A nanobody against an MmcQ/YjbR family protein

The starting design is a nanobody (VHH) that sits against a group of strands and loops on an MmcQ/YjbR family DNA-binding protein from Odoribacter. The target sequence may represent one domain of that protein. Every structure and binding outcome described here comes from computation, with none measured by experiment.

Target sequence: MNIEELREYCLSLKNVTESFPFRNFSPNDVLVFKVENKMFLLTDLNAGELAVTLKCGTESVADLAEYWRAVERARMPGWMVLYLNRDMSGKEIKQWIFRSYQEVIQALPLKVRIKYKDNIDRG

Starting design: QVQLQESGGGLVQAGGSLRLSCAVSGIIDDDVRLYWYRQAPGKQRELVAIIWYGLWLKYADSAKGRFTISRDNTKNTVYLQMDNLKPEDTAVYYCNAEFDDTDYWGQGTQVTVSS

This is the structural model for those sequences.
């Protein structure tokens, strides 16, 4: 999966926006995808190997990293790093992206979550 | 009412260490971009380090390998661990938070490194 395929998939999800959070410093280095103004995915475009950082809920990152060379620990609990061009398929990567997106939605107030009722079965 | 308060500055001998703290109040969102800047006398303010979400870090070349930025979300506090300090690190150090298109600045803390 390349950066254009990543962007296309993320932006296909309901109400997803993209932005560069560091406009005055490293303005093109970090690309972020949000839903309801909450981040569910970031990617460092200046890193040597294309990867995303996304939410993994209560999954054991240690167990996933034993199974997948594409999985590494993020600096924060509840997040993990996925390398887009190792041993994980584009379909599996999209499933993890959708799970991160869903996790952000599930943390929203009920009045907001109602807009996303039909997204649950798309992952 | 977002407020930032730096602490931990002082006088230290070359080769020594200091840990700067920045207490952030009024922000309860992980989407705050947190920075350390410094300004030496007669020089422009320069970036030292960035932390965002605790997930993404960047250091200025002058800080790489000697300084470590970190964040404690339970205390809403940002740290700058400064090791192997040199006289050229003498400056006022500022904490900066960027949230919701607005910048918030602390008052600064003086770091003086003697030879």
């Amino acid at each position: 999966m390349n950066i254009e395929e990543l962007r296309e998939y993320c932006l296909s999800l309901k109400n997803v926006t993209e932005s560069f959070p560091f406009r005055n410093f490293s303005p093109n280095d970090v690309l972020v995808f949000k839903v309801e103004n909450k981040m569910f995915l970031l990617t460092d475009l200046n890193a040597g190997e294309l990867a995303v950082t996304l939410k993994c809920g209560t999954e054991s990152v240690a167990d996933l990293a034993e199974y997948w060379r594409a999985v590494e620990r993020a600096r924060m609990p509840g997040w993990m790093v996925l390398y887009l061009n190792r041993d994980m398929s584009g379909k599996e990567i999209k499933q993890w992206i959708f799970r991160s997106y869903q996790e952000v939605i599930q943390a929203l107030p009920l009045k907001v979550r109602i807009k996303y009722k039909d997204n649950i079965d798309r992952g | 009412q977002v407020q930032l308060q730096e602490s931990g500055g002082g006088l230290v001998q070359a080769g020594g260490s200091l840990r700067l703290s920045c207490a952030v109040s009024g922000i309860i969102d992980d989407d705050v971009r947190l920075y350390w800047y410094r300004q030496a006398p007669g020089k422009q303010r320069e970036l030292v380090a960035i932390i965002w979400y605790g997930l993404w870090l960047k250091y200025a070349d002058s800080a790489k390998g000697r300084f470590t930025i970190s964040r404690d979300n339970t205390k809403n506090t940002v740290y700058l661990q400064m090791d192997n300090l040199k006289p050229e690190d003498t400056a006022v150090y500022y904490c900066n938070a960027e949230f919701d298109d607005t910048d918030y600045w602390g008052q600064g803390t003086q770091v003086t490194v003697s030879s």

Residues are numbered sequentially along each chain, without an antibody numbering scheme. The binder's CDR2 supplies most of the contact: Trp52, Tyr53, Leu55 and Trp56 cover a largely hydrophobic surface that includes target Phe22, Val30, Met39, Leu42, Met76 and Trp79. Binder Leu47, Ile50 and Lys58 meet target Phe25. In CDR1, Arg33 and Tyr35 lie against target Phe22, while Asp29 and Asp31 form salt bridges with target Lys38 and Lys34, respectively. Each variant carries one substitution in the binder and is compared with the working design, the best found up to that point.

Once the Arg33Phe variant is considered, binding is expected to fall sharply relative to the working design. The arginine rests against target Pro21 and Phe22 and hydrogen bonds to the Pro21 backbone. Phenylalanine offers a packing surface but no side-chain donor, which may matter here, although the variant has no reliable placement to inspect.

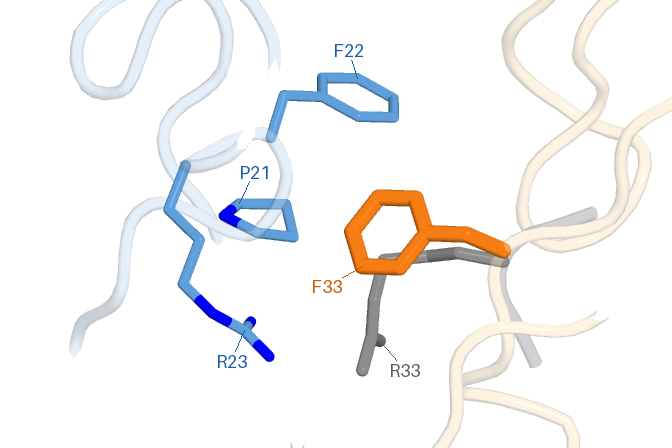
Arg33Phe near target Pro21, Phe22 and Arg23, with the old side chain gray, the new one orange and target residues blue. In every panel, a dashed line is a polar contact in that particular model; the description keeps to bonds found in a majority of the models.

Following Leu57Asp, predicted binding is reduced. The leucine lies against target Arg75, and an acid might seem a natural partner for that residue. Yet the complex cannot be modelled with confidence. Arginine also has a long nonpolar stem, which leucine may be better able to cover.

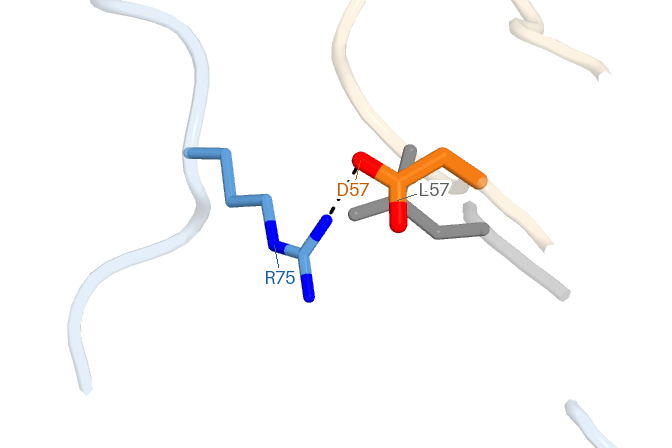
Leu57Asp beside target Arg75.

Incorporating Asp31Ala is predicted to reduce affinity. Alanine removes the carboxylate that pairs with target Lys34, and the binder's position becomes uncertain. The salt bridge probably helps hold CDR1 in place.

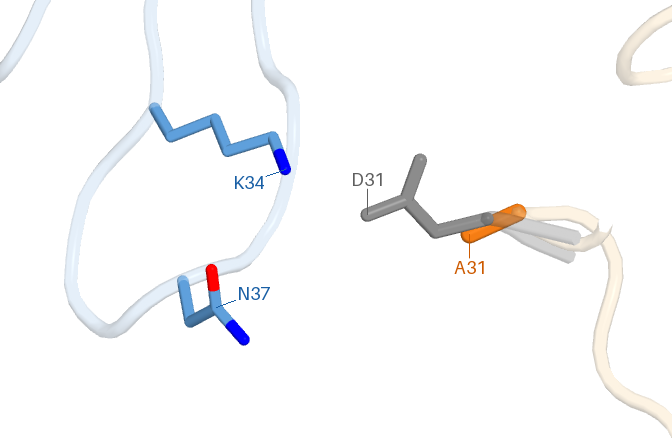
Asp31Ala with target Lys34 and Asn37.

With Leu57Arg, binding is expected to decrease. Packing against target Arg75 gives way to a close approach of two positive charges. Binder Tyr53 gains contact with target Met76, while binder Leu55 loses target Leu42. Since both charges fare worse than leucine, position 57 appears to prefer a nonpolar side chain.

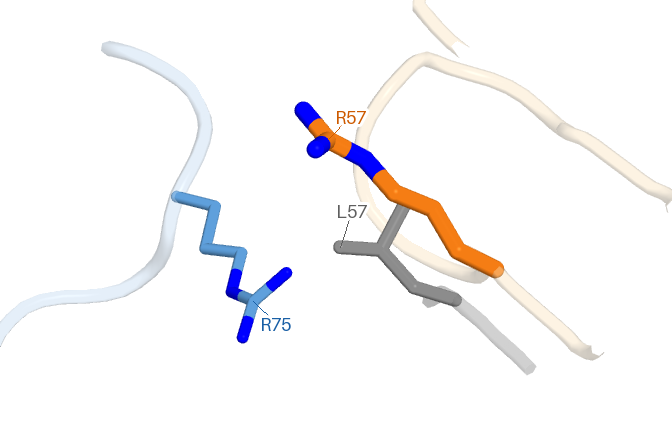
Leu57Arg beside target Arg75.

After Tyr35Glu, modelled binding is greatly reduced. The tyrosine packs against target Phe22, whereas the glutamate variant settles into no dependable arrangement. A carboxylate is costly to strip of water and is probably a poor neighbor for the phenyl ring.

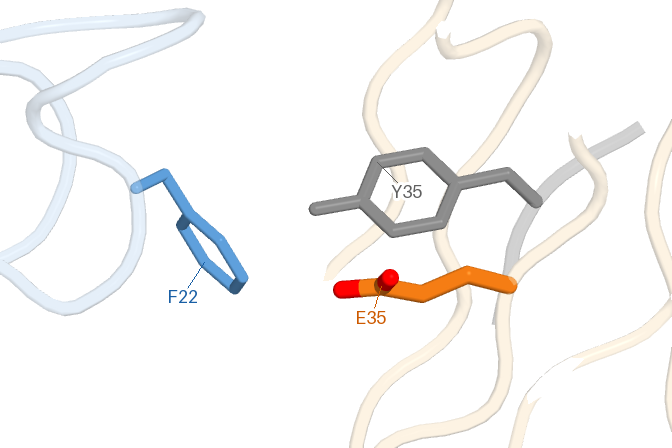
Tyr35Glu next to target Phe22.

Introducing Arg33Tyr is predicted to lower affinity. Tyrosine has a hydroxyl that can donate a hydrogen bond, but its reach and rigidity differ from those of arginine. The prediction leaves the docking unresolved, so it is unclear whether anything replaces the contacts with target Pro21 and Phe22.

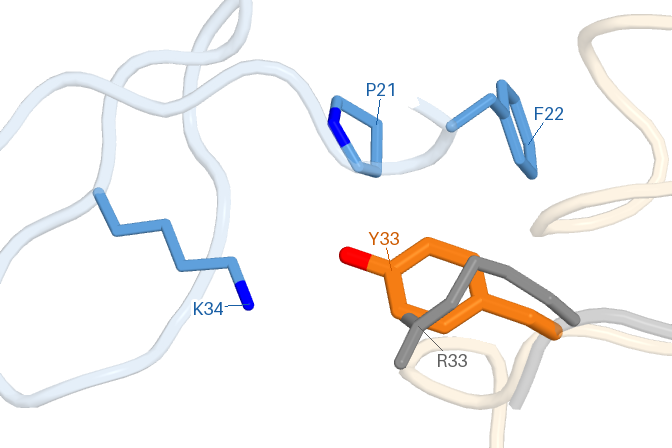
Arg33Tyr with target Pro21, Phe22 and Lys34.

For the Trp56Lys variant, binding is expected to drop steeply. Tryptophan packs against target Phe22, Val30 and Asp44 and also hydrogen bonds to Asp44. Lysine could in principle pair with that acid, but no credible complex emerges. A flexible, charged chain is unlikely to replace a broad ring that serves both nonpolar and polar neighbors.

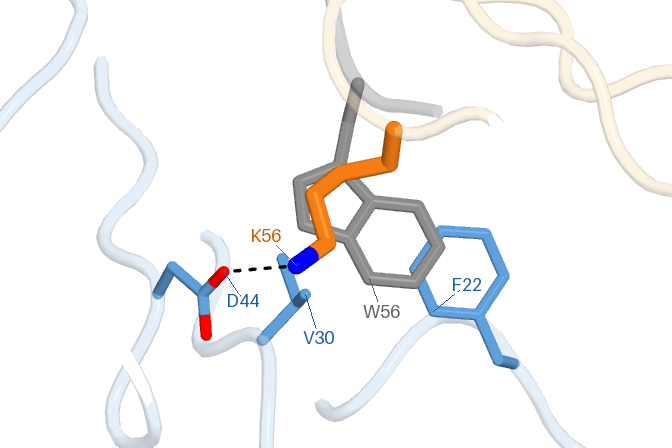
Trp56Lys among target Phe22, Val30 and Asp44.

Following Tyr53Phe, computed binding is weakened. Only a hydroxyl is removed, yet the ring exchanges its contact with target Met39 for one with Met76. The hydroxyl may help set the ring's position, though no hydrogen bond to the target accounts for this.

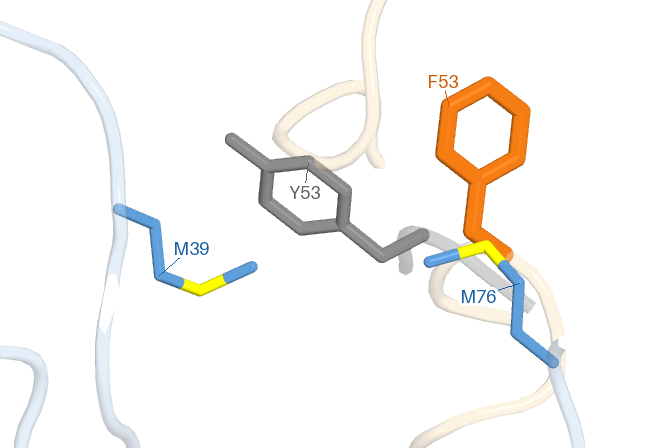
Tyr53Phe with target Met39 and Met76.

Incorporating Gly54Gln is predicted to boost affinity. Like the glycine, the glutamine only grazes target Arg75, so its own contacts do not explain the gain. Elsewhere, binder Glu98 in CDR3 comes to pack against target Phe22 and Arg23 and hydrogen bonds to the Arg23 backbone, while binder Asp29 loses its salt bridge to target Lys38. Replacing a flexible glycine may alter how the nanobody is seated. This variant becomes the working design.

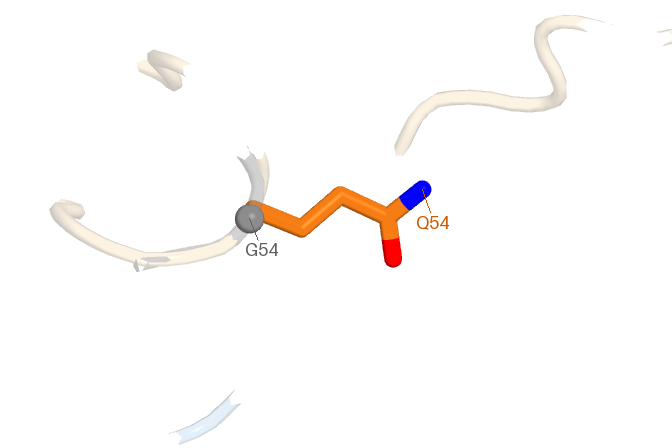
Gly54Gln, with no target residue close enough to be drawn.

When Arg33Tyr is made alongside Gln54, binding is expected to decrease markedly. The arginine now lies near the like charge of target Arg23, but still packs on target Pro21 and Phe22 and bonds to the Pro21 backbone. With tyrosine, the binder again cannot be placed with any assurance. In this setting, those contacts seem to outweigh any repulsion.

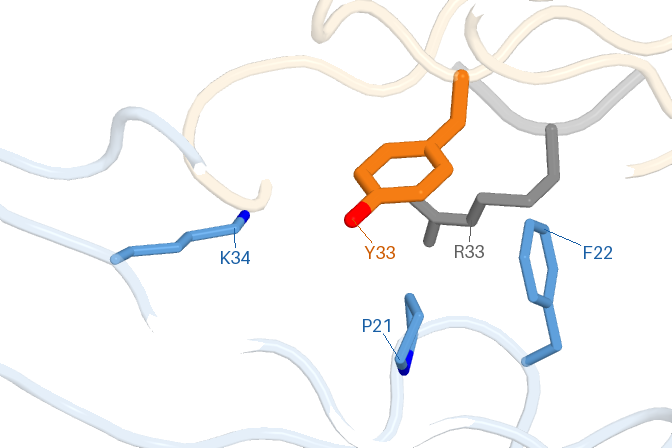
Arg33Tyr in the Gln54 design, with target Pro21, Phe22 and Lys34.

After Glu98Tyr, predicted binding is diminished. The glutamate lies along target Phe22, Arg23 and Asn24, forming a salt bridge with Arg23 and hydrogen bonds with both Arg23 and Asn24. Tyrosine keeps no stable contact, and binder Phe99 loses its backbone hydrogen bond to target Arg23. Binder Tyr35 gains packing on target Phe22, but this polar stretch of loop apparently suits an acid better than a ring.

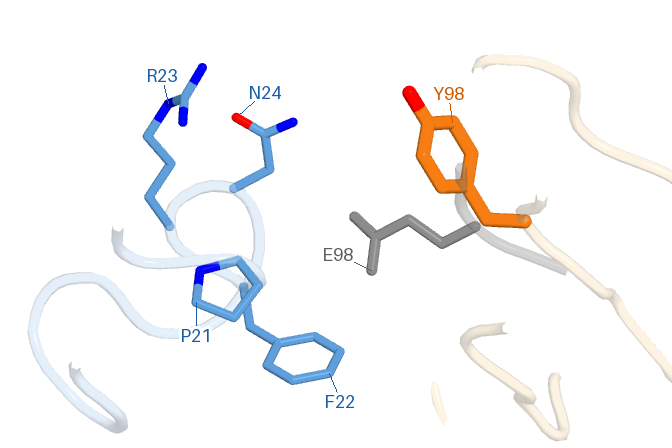
Glu98Tyr along target Pro21, Phe22, Arg23 and Asn24.

Introducing Arg33Gly is predicted to reduce affinity greatly. Glycine scarcely reaches target Phe22, and the packing and hydrogen bond at target Pro21 disappear. Binder Trp52 also loses target Val30, and CDR3 gives up contacts with target Arg23 and Asn24. Removing the side chain probably leaves a gap that loosens its surroundings.

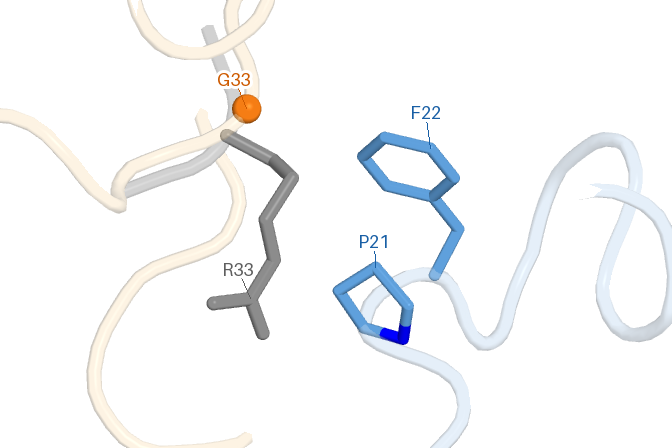
Arg33Gly with target Pro21 and Phe22.

Once Asp101Tyr is in place, binding is expected to decline. The aspartate makes only marginal contact with target Arg23, whereas tyrosine packs against it. However, binder Glu98 loses its packing on target Asn24, and binder Phe99 its backbone bond to target Arg23. The new contact may be worth less than those losses and the removal of a negative charge near the arginine.

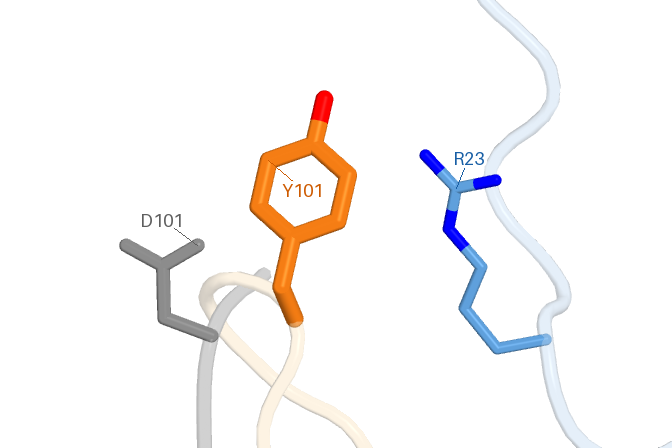
Asp101Tyr beside target Arg23.

Following Asp30Tyr, modelled binding is reduced. The aspartate just brushes target Met76, and the larger ring finds no lasting partner. Binder Glu98 loses its packing on target Phe22 and its bond to the target Asn24 backbone, while binder Trp56 gains packing on target Asp44. The cost seems indirect, and the local contacts do not explain it.

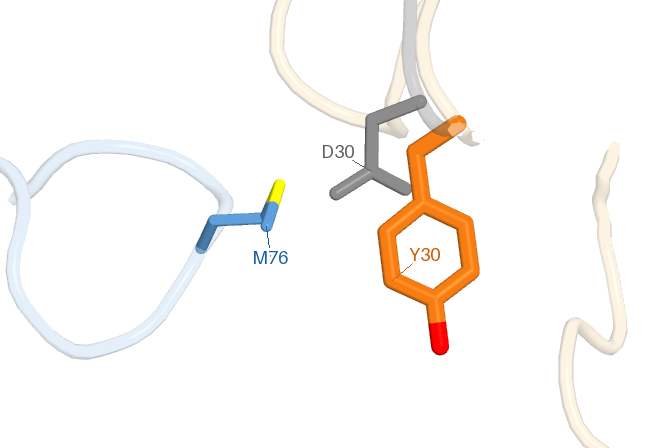
Asp30Tyr near target Met76.

Incorporating Tyr53Ile is predicted to cut affinity severely. The ring that lies on target Met39 is replaced by a shorter, branched side chain, and the binding geometry becomes doubtful. Isoleucine is hydrophobic, so the difficulty is more likely one of shape.

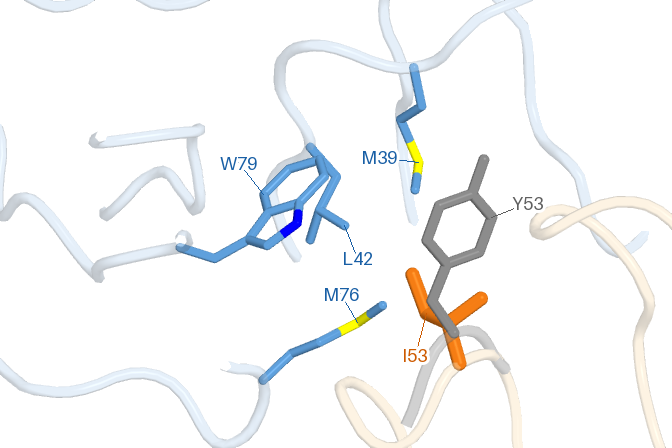
Tyr53Ile among target Met39, Leu42, Met76 and Trp79.

With the Trp52Tyr variant, binding is expected to increase. Tyrosine retains the packing on target Pro21, Phe22, Met39 and Leu42 but gives up Val30 and Val32. Around it, binder Tyr35 meets target Phe22, binder Gln54 reaches target Met76, and binder Leu55 trades target Leu42 for Thr53. Binder Glu98 loses its packing on target Phe22 and its bond to the target Arg23 backbone. The smaller ring may let its neighbors settle more comfortably. The working design now carries Tyr52 and Gln54.

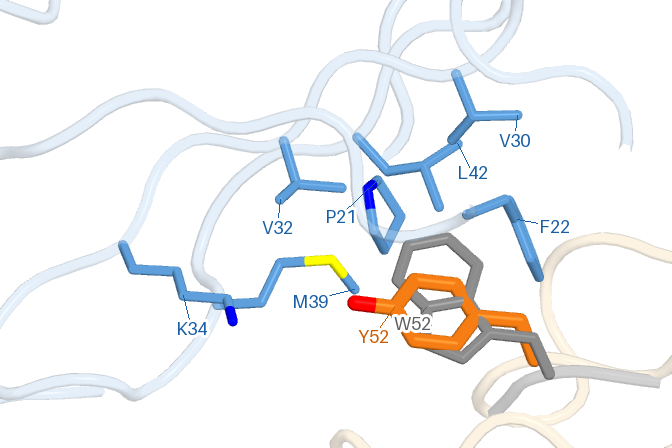
Trp52Tyr among target Pro21, Phe22, Val30, Val32, Lys34, Met39 and Leu42.

After Tyr35Arg, predicted binding is lower. Arginine can stack on aromatic rings, but here it hardly contacts target Phe22, against which the tyrosine packs. Together with the glutamate result, this suggests that position 35 favors a neutral ring over either charge.

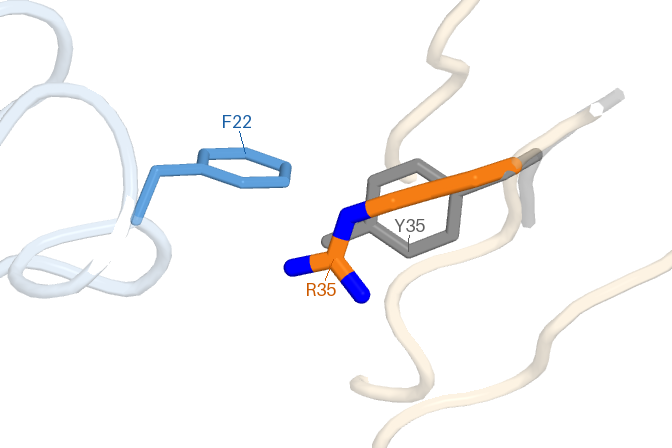
Tyr35Arg next to target Phe22.

Introducing Tyr53Ile alongside Tyr52 and Gln54 is predicted to reduce affinity sharply. Isoleucine packs on target Met39 just as tyrosine does, so the contacts alone do not account for the loss. Across the substitutions here, phenylalanine costs less than isoleucine, suggesting that the flat ring matters most and the hydroxyl adds to it.

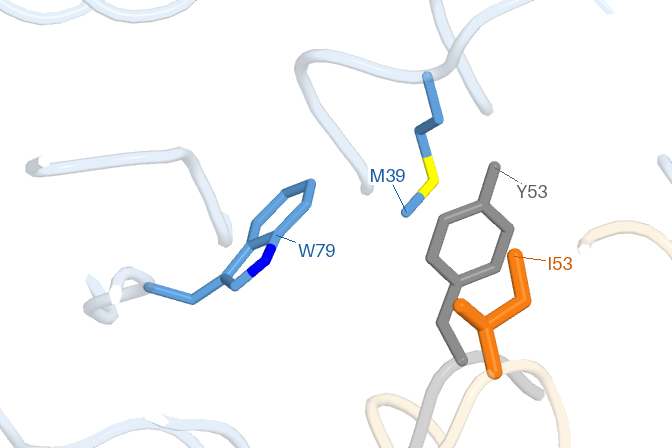
Tyr53Ile in the design carrying Tyr52 and Gln54, with target Met39 and Trp79.

When Arg33Tyr is combined with Tyr52 and Gln54, binding is expected to stay about level with the working design. The tyrosine keeps the packing on target Pro21 and Phe22 and hydrogen bonds to target Lys34 in place of the Pro21 backbone. Binder Asp29 regains its salt bridge to target Lys38, while binder Asp101 loses one to target Arg23 and binder Tyr52 loses target Pro21. The same substitution is unfavorable with Trp52, so the smaller residue at 52 may make room for it. With no clear gain, Arg33 is retained.

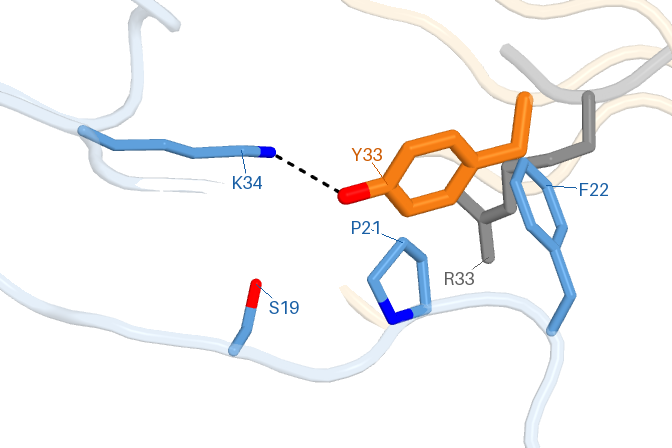
Arg33Tyr in the design carrying Tyr52 and Gln54, with target Ser19, Pro21, Phe22 and Lys34.

The best design overall carries Trp52Tyr and Gly54Gln. It is predicted to bind far better than the starting design, with moderate confidence in the modelled interface.

Final design: QVQLQESGGGLVQAGGSLRLSCAVSGIIDDDVRLYWYRQAPGKQRELVAIIYYQLWLKYADSAKGRFTISRDNTKNTVYLQMDNLKPEDTAVYYCNAEFDDTDYWGQGTQVTVSS

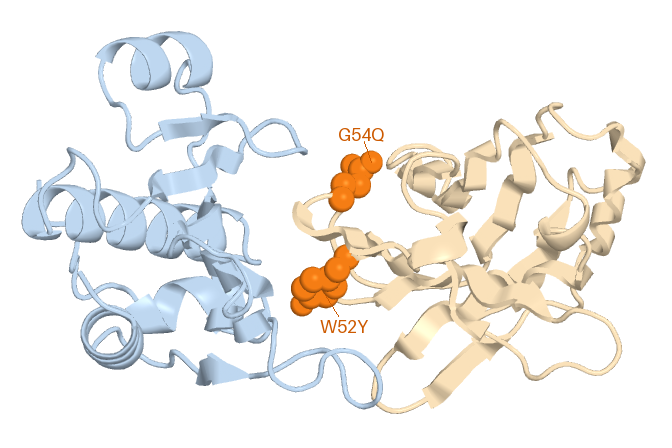
The whole final complex, with the target pale blue, the binder pale orange and the side chains that differ from the start as orange spheres.

The predictions favor a binder that surrounds target Phe22 and covers the neighboring hydrophobic surface, chiefly with CDR2. Tyrosine is preferred at binder positions 35, 52 and 53, and tryptophan at 56, where it combines packing with a hydrogen bond to target Asp44. Gln54 is favored over glycine, and Leu57 over either charge beside target Arg75. Binder Leu47, Ile50, Leu55 and Lys58 also carry the interface, although they are not varied here.

Position 33 appears to need a side chain that both packs on target Pro21 and Phe22 and forms a hydrogen bond. Arginine does so throughout, whereas tyrosine matches it only with Tyr52 present. At the edges, the predictions favor acids facing the target's basic residues: binder Asp31 toward Lys34, and binder Asp101 toward Arg23. Binder Glu98 is also preferred to tyrosine where it meets that loop, though it is not among the final design's main contacts. The changes to avoid are charges at binder positions 35, 56 and 57, loss of the ring at 53, loss of the side chain at 33, and tyrosine in place of the acids at 30, 98 and 101.